User: An exposed β-strand offers backbone hydrogen bonds, but a partner must also suit the mix of greasy, polar and charged side chains around it. How does an 86-residue minibinder handle such a site on the bacterial tRNA threonylcarbamoyladenosine biosynthesis protein TsaE?

Target: MSTEQTLVIKSTSLDNTLEIANNLAKNLKGGEVIELVSDLGGGKTSFVKGLANGIGVKEKVHSPSFTISGEHQGDTLKIYHFDFYRLKELGIMAQELEEILEDKSSVVVIEWADIVEDILPADTLIIHIKVTSENRRNLEIHYNDKNKYLIPRQYLTS

Starting binder: NPPRYTYVYTLDEGEDIDDVIEEFREDIEELEEELGPDAHVTDEQFEKLADAIREAKENPGEVQEQSVTIKADGRDVVITIIVIVQ

This is the structural model for those sequences.
Amino acid sequence: MSTEQTLVIKSTSLDNTLEIANNLAKNLKGGEVIELVSDLGGGKTSFVKGLANGIGVKEKVHSPSFTISGEHQGDTLKIYHFDFYRLKELGIMAQELEEILEDKSSVVVIEWADIVEDILPADTLIIHIKVTSENRRNLEIHYNDKNKYLIPRQYLTS
Amino acid sequence: NPPRYTYVYTLDEGEDIDDVIEEFREDIEELEEELGPDAHVTDEQFEKLADAIREAKENPGEVQEQSVTIKADGRDVVITIIVIVQ
């Protein structure tokens, strides 16, 4: 039935990470949930900037490191960007997150999603950004039959 | 369907392929560690996968692909590499 697949894309720079995310964003339809996993400084901001560029966001994109969430309005889609770094629970924000997860006109990007794993949809696209050297990253994309459409065609096998 | 791990390398013509092959060896070692103590890519299997890198260097602009199947925890696991030199 559902097949677990892992795609590893080698990124040579922060700009390359942005380009990869931009290409993925061209396949967004709304209603997607993307989980980003990396150490601090791993390139998550460049990835989100690429997604935002890909949906036509015109405002400057910056990390929500000192806030729990950010919003980025594109041409037809909106990105809600959550960063739960070091949070142990959501408290009163849990209901707000659940409501946003039901909004099919939006894309939700979540960093440090441990505390919300049990409410994330099964078709959440999980992306690990792993540092391999000073300027290089491996983008490990874990996908299944339900979210395979998000993967740019050039990265899929024959 | 067995789990599949696909590694995609987009290289510049100036890249040193020996460095790329060593980086891929590190990728495979990390995968073996992740898959468990019974997962092993043999030297012959590694060289087959690495041939995609060598062939891509010799044929810039052409996509090269190689796959092997290994056993991990009693299951088949497919490892694929895709390489293009631009």

Expert: All structures and binding outcomes here are computed, not measured. The binder's first strand pairs with the backbone of target T6, V8 and K10. Acidic side chains from its first helix and a loop meet target K10, K130 and R136, while its other strands rest against T157 in the target's tail.

User: The first candidate has T6Y, Y9E and E65T. Binder T6 pairs with the target strand and touches its L7, Y9 lies against target K10, and E65 against target T157. What's the predicted effect on binding?

Expert: Strongly negative, with no reliable bound arrangement. Tyrosine may crowd the paired strands, though any of the edits could be responsible. The starting binder remains the working design.

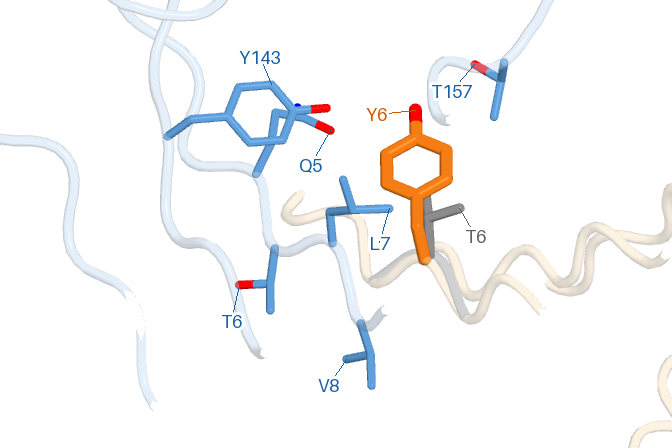
T6Y is overlaid on the earlier pose near target L7, Y143 and T157, with the old side chain gray, the new one orange and target residues blue. Here and below, any dashes link polar atoms that lie close in one sampled model; some don't hold up in repeat predictions, and the text doesn't count them.

User: Take Y9E, E15D and I82W. Binder Y9 touches target K10, E15 forms a salt bridge with target R136, and I82 meets target T157. Is predicted binding better or worse?

Expert: Far worse, and the binder cannot be placed with confidence. Both candidates so far share Y9E, so losing the ring beside target K10 is a suspect, but an unproven one.

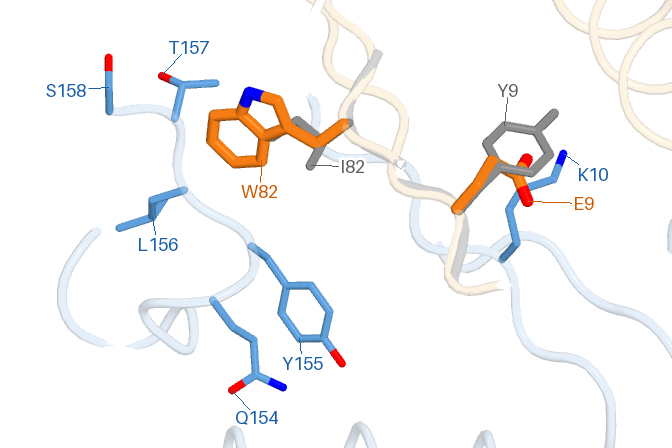
I82W and Y9E are overlaid on the earlier pose with target K10 and Q154 through S158.

User: Binder Y5 and Y9, on the first strand, lean against target T6 and K10. With Y5T and Y9F, would the complex be more or less stable?

Expert: More stable in the prediction, so this becomes the working design. Both new residues keep the same partners. Threonine's branched side chain favors strands, and phenylalanine keeps a ring against lysine's hydrocarbon stem; either might contribute.

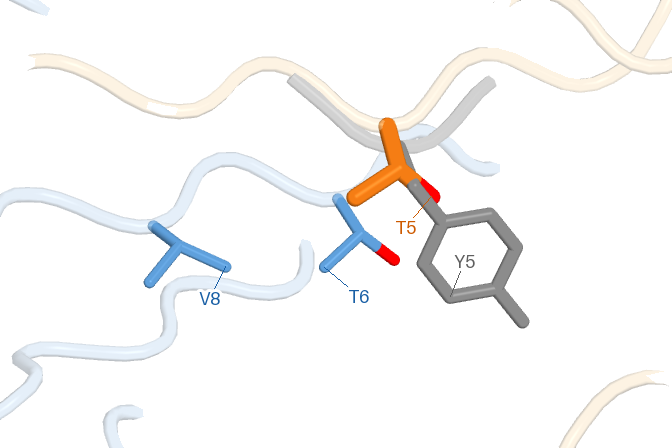
Y5T is shown with target T6 and V8.

User: Predict how R4H and E65Y shift affinity. Binder R4, in the opening loop, hydrogen-bonds with target Q5 and T6 and touches target T157, which second-strand E65 only grazes.

Expert: Downward; predicted affinity drops, and neither edit stays. H4 keeps only the backbone pairing with target T6, and Y65 finds no lasting partner. Binder E23 gains a hydrogen bond to target T132 but stops resting on target K10, and binder T80 leaves target T157. The thinner packing may explain the drop.

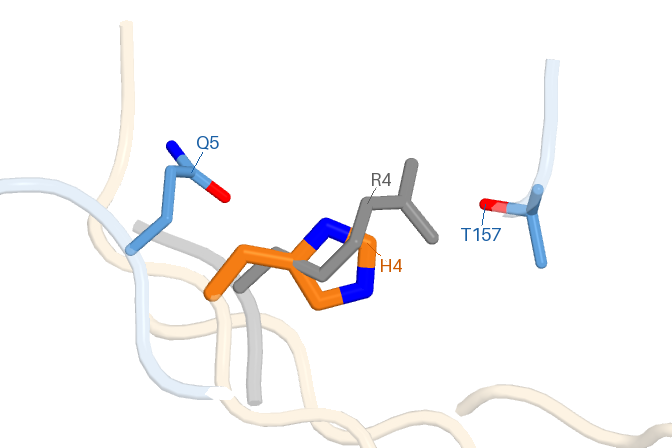
R4H is shown with target Q5 and T157.

User: On the binder's first helix, D27 forms a salt bridge with target K10 and a hydrogen bond with target N138. Third-strand T80 touches target T157. What's the expected effect of D27E and T80R?

Expert: Strongly negative, with no dependable complex predicted. Glutamate keeps the charge but may overshoot aspartate's partners, or arginine may be too large beside the tail.

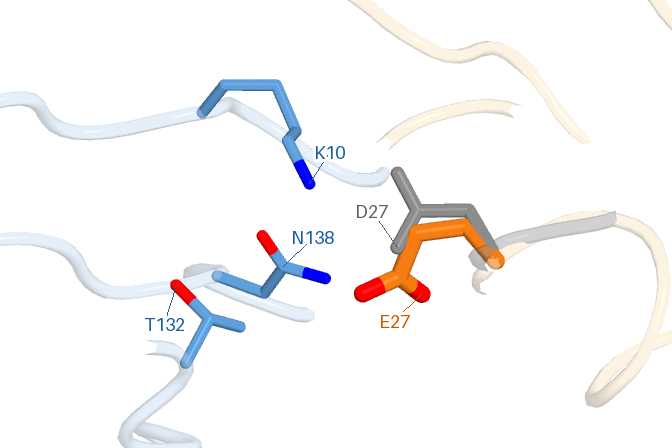
D27E is overlaid on the earlier pose near target K10, T132 and N138.

User: Do R4Y and T6M leave binding better or worse? Binder R4 contacts target Q5, T6 and T157, and binder T6 sits in the strand pairing against target L7.

Expert: Far worse, by prediction, and the new contacts are uncertain. Methionine, like tyrosine earlier, replaces a compact strand-former with something larger, which may disturb the pairing. Neither is tested alone.

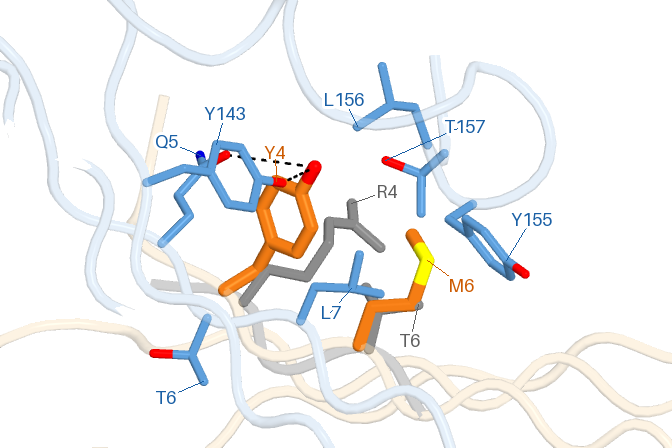
T6M and R4Y are shown with target Q5, L7, Y155 and T157.

User: Consider R4W, T5L and E23Q. Binder R4 has those same contacts, T5 touches target T6, and helical E23 forms salt bridges with target K10 and R136. Is the complex more or less stable?

Expert: Much less stable in the model, which settles on no trustworthy placement. Bulk near the strand's start or the lost charge could matter, but their effects can't be separated.

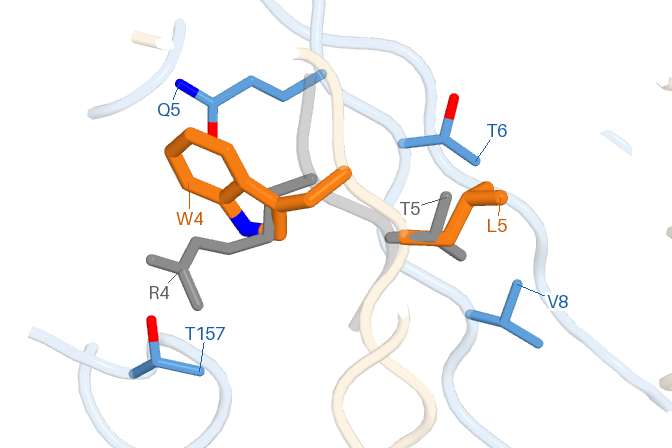
R4W and T5L are shown with target Q5, T6, V8 and T157.

User: Which way do T5S and V8L move affinity? Binder T5 touches target T6, while binder V8 pairs with target V8 and K10 and nestles against target Y155.

Expert: Sharply downward in the prediction, with no convincing binding mode. Both edits remove β-branching, so the strand may hold its pairing shape less readily.

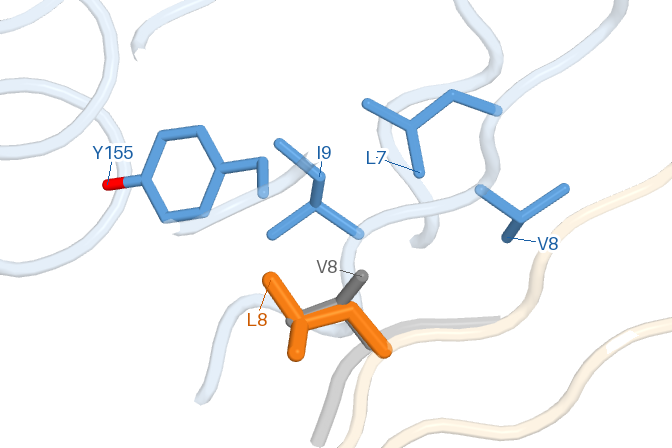
Binder V8L is shown with target L7, V8, I9 and Y155.

User: Binder E23 and D27 both pair with target K10, and also reach target R136 and N138, respectively. What's the effect of E23F and D27T?

Expert: Strongly negative for predicted binding, leaving no contacts to trust. Removing both acids probably leaves target K10 poorly complemented, though the added ring could also interfere.

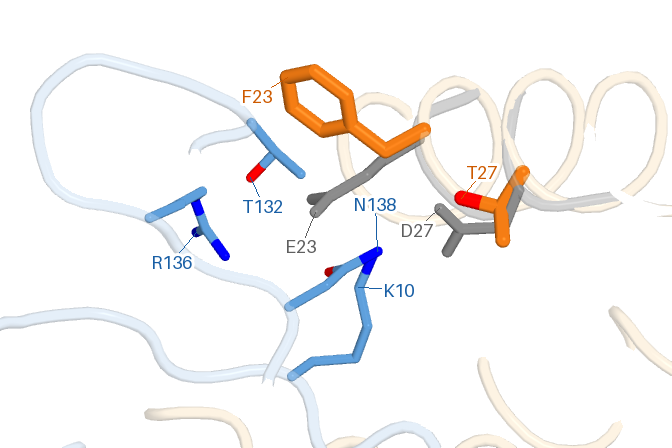
E23F and D27T are overlaid on the earlier pose near target K10, R136 and N138.

User: R4N and E23N replace the binder's arginine beside target Q5, T6 and T157 and its glutamate bridging target K10 and R136. Better or worse than the working design?

Expert: Better, as predicted, and both edits carry forward. N4 keeps the backbone pairing with target T6, N23 has no persistent contact, and binder P3 now touches target Q5. These contacts don't readily explain the gain, but the E23 salt bridges appear dispensable.

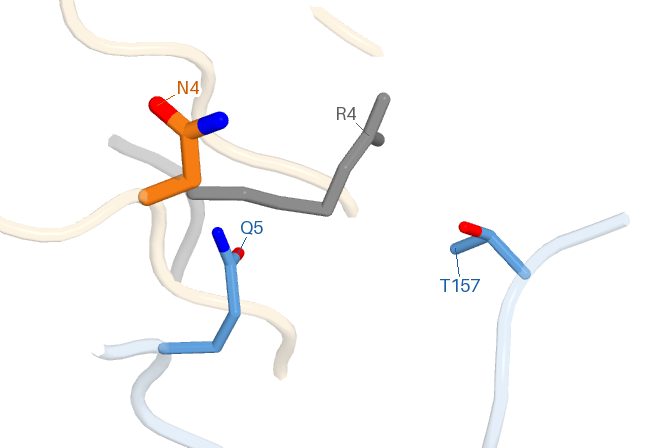
R4N is shown with target Q5 and T157.

User: Binder E30, on the first helix, forms a salt bridge with target K130. Binder T80 rests on target T157, and E65 brushes it. Would E30Y, E65T and T80Q make the complex more or less stable?

Expert: Much less stable, the model predicts. Y30 lies along target K130 and hydrogen-bonds to it, Q80 still meets target T157, and T65 has no regular partner. A neutral hydrogen bond may be a poor substitute for the charge pair, although E30Y isn't isolated.

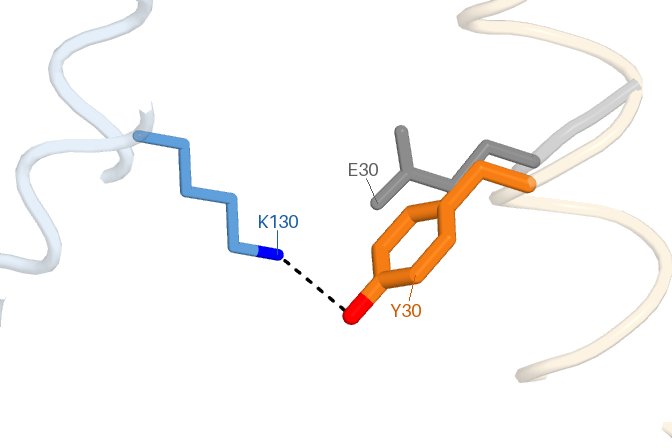
E30Y is shown with target K130.

User: Binder N4 pairs with the backbone of target T6, and binder T5 leans on that same residue. Predict the direction for N4W and T5S.

Expert: Steeply downward for expected affinity, with the binder's placement unresolved. Large aromatics at position 4 and serine at position 5 both appear in earlier losing candidates, so either may unsettle this end of the strand.

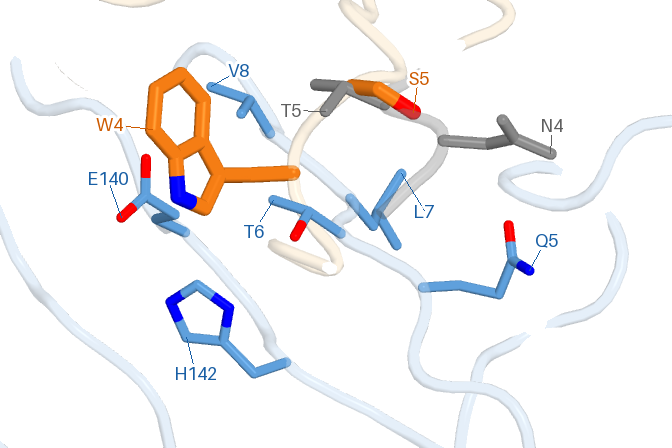
N4W and T5S are overlaid on the earlier pose near target Q5, T6 and H142.

User: What's the effect of D12S, I82K and I84V? Of these binder strand residues, only I82 consistently touches the target, at T157.

Expert: Positive for predicted binding, and all three join the working design. K82 hydrogen-bonds to the backbone of target Q154 and L156, while S12 and V84 stay out of contact. Lysine's amine suits exposed carbonyls, a plausible benefit, but the other edits may share the credit.

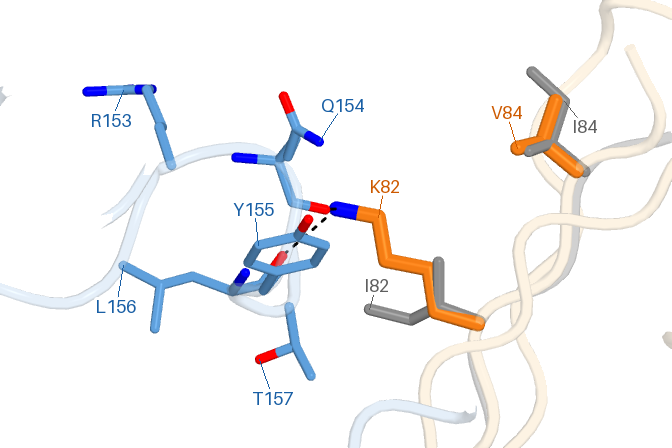
I82K and I84V are shown with target R153 through T157.

User: E13P and E55K alter binder loop and second-helix residues without stable target contacts, and K82I removes the lysine bonded to the target's tail. Better or worse?

Expert: Neither; predicted binding looks about equal, so the working design stands. I82 returns to target T157, P13 and K55 stay uninvolved, and binder E30 comes near the like-charged target E140. Lysine at 82 therefore seems optional, at least alongside these edits.

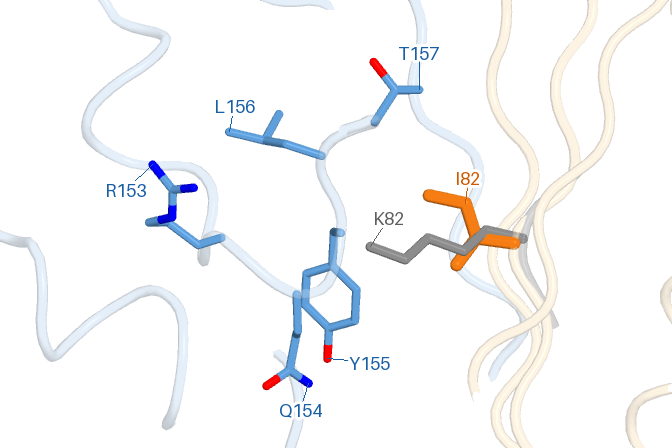
K82I is shown with target R153 through T157.

User: Binder P3 touches target Q5, E15 pairs with target R136, and E65 touches target T157 and hydrogen-bonds to target S158. With P3H, E15F and E65K, is the complex more or less stable?

Expert: Less stable, as modelled. H3 contacts target E4, Q5 and T6, hydrogen-bonding to the last, and K65 bonds to the backbone of target T157. But F15 loses the salt bridge, and binder E30 again nears target E140. Those electrostatic costs may outweigh the added contacts.

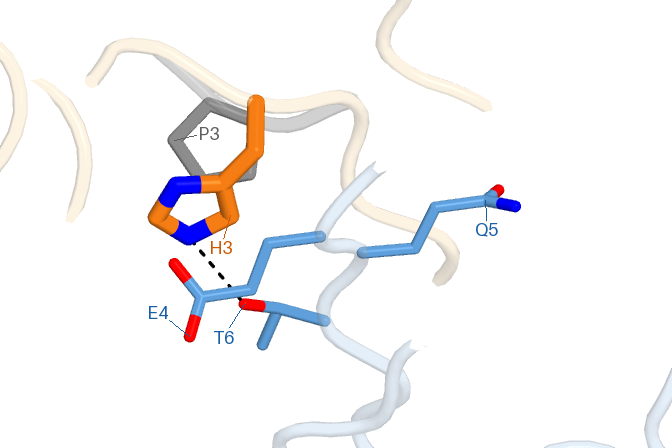
P3H is shown with target E4, Q5 and T6.

User: Which way does affinity go with P3R and F9H, where binder P3 rests on target Q5 and F9 on target K10?

Expert: Far downward, by prediction. R3 touches target E4 and hydrogen-bonds to target T6 and H142, and H9 still meets target K10, so the contacts don't explain it. Proline's rigidity or phenylalanine's nonpolar face may be missed.

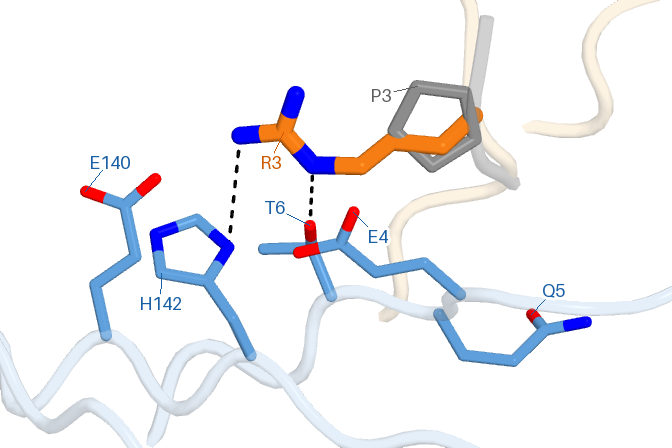
P3R is shown with target E4, T6 and H142.

User: N1R and D16S sit in binder loops, and I17E in the first helix. None of the old residues holds a target contact. What's the effect?

Expert: Positive for predicted binding, making this the working design. The new residues don't engage the target either, and binder E65 stops resting on target T157. The interface offers no clear explanation; an effect on the binder's own fold or charge is possible.

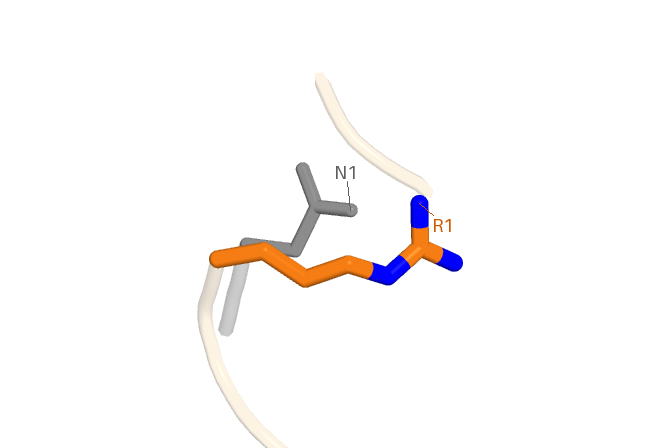
N1R is shown with no target residue close enough to draw.

User: Which design is best overall, and what does this target want?

Expert: That latest working design, which is predicted to bind far better than the start, with a confidently modelled interface. It carries N1R, R4N, Y5T, Y9F, D12S, D16S, I17E, E23N, I82K and I84V.

Final binder: RPPNTTYVFTLSEGESEDDVIENFREDIEELEEELGPDAHVTDEQFEKLADAIREAKENPGEVQEQSVTIKADGRDVVITIKVVVQ

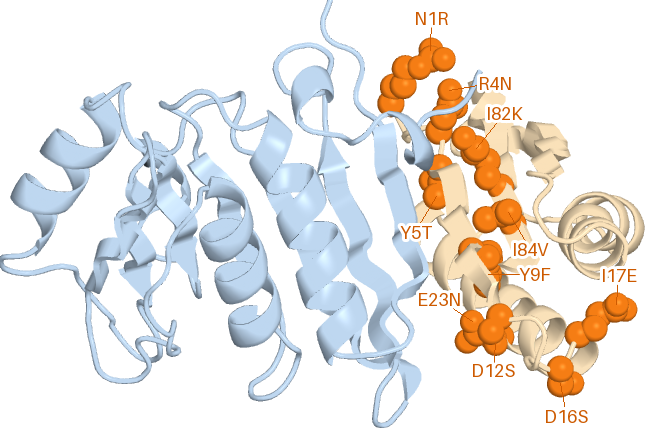
The whole final complex is shown with the target pale blue, the binder pale orange and side chains that differ from the start as orange spheres.

The predictions favor backbone pairing through binder positions 4, 6 and 8, with asparagine at 4 and compact, β-branched residues at 5, 6 and 8. Binder rings Y7 and F9 cover target V8 and K10.

They also favor keeping acids at binder 15, 27 and 30, facing target R136, K10 and K130. Position 23 can be neutral: binder N23 hydrogen-bonds to target K10 in the final model. At the target's tail, binder T80 meets target T157, and position 82 accommodates lysine for hydrogen bonding or isoleucine for packing.

The predictions disfavor candidates with large aromatics at 4, bulkier residues at 6 or 8, serine or leucine at 5, polar replacements at 9, longer side chains at 80, or changes to those acids. Because every candidate combines edits, these preferences are inferences, and extra contacts alone do not ensure better predicted binding.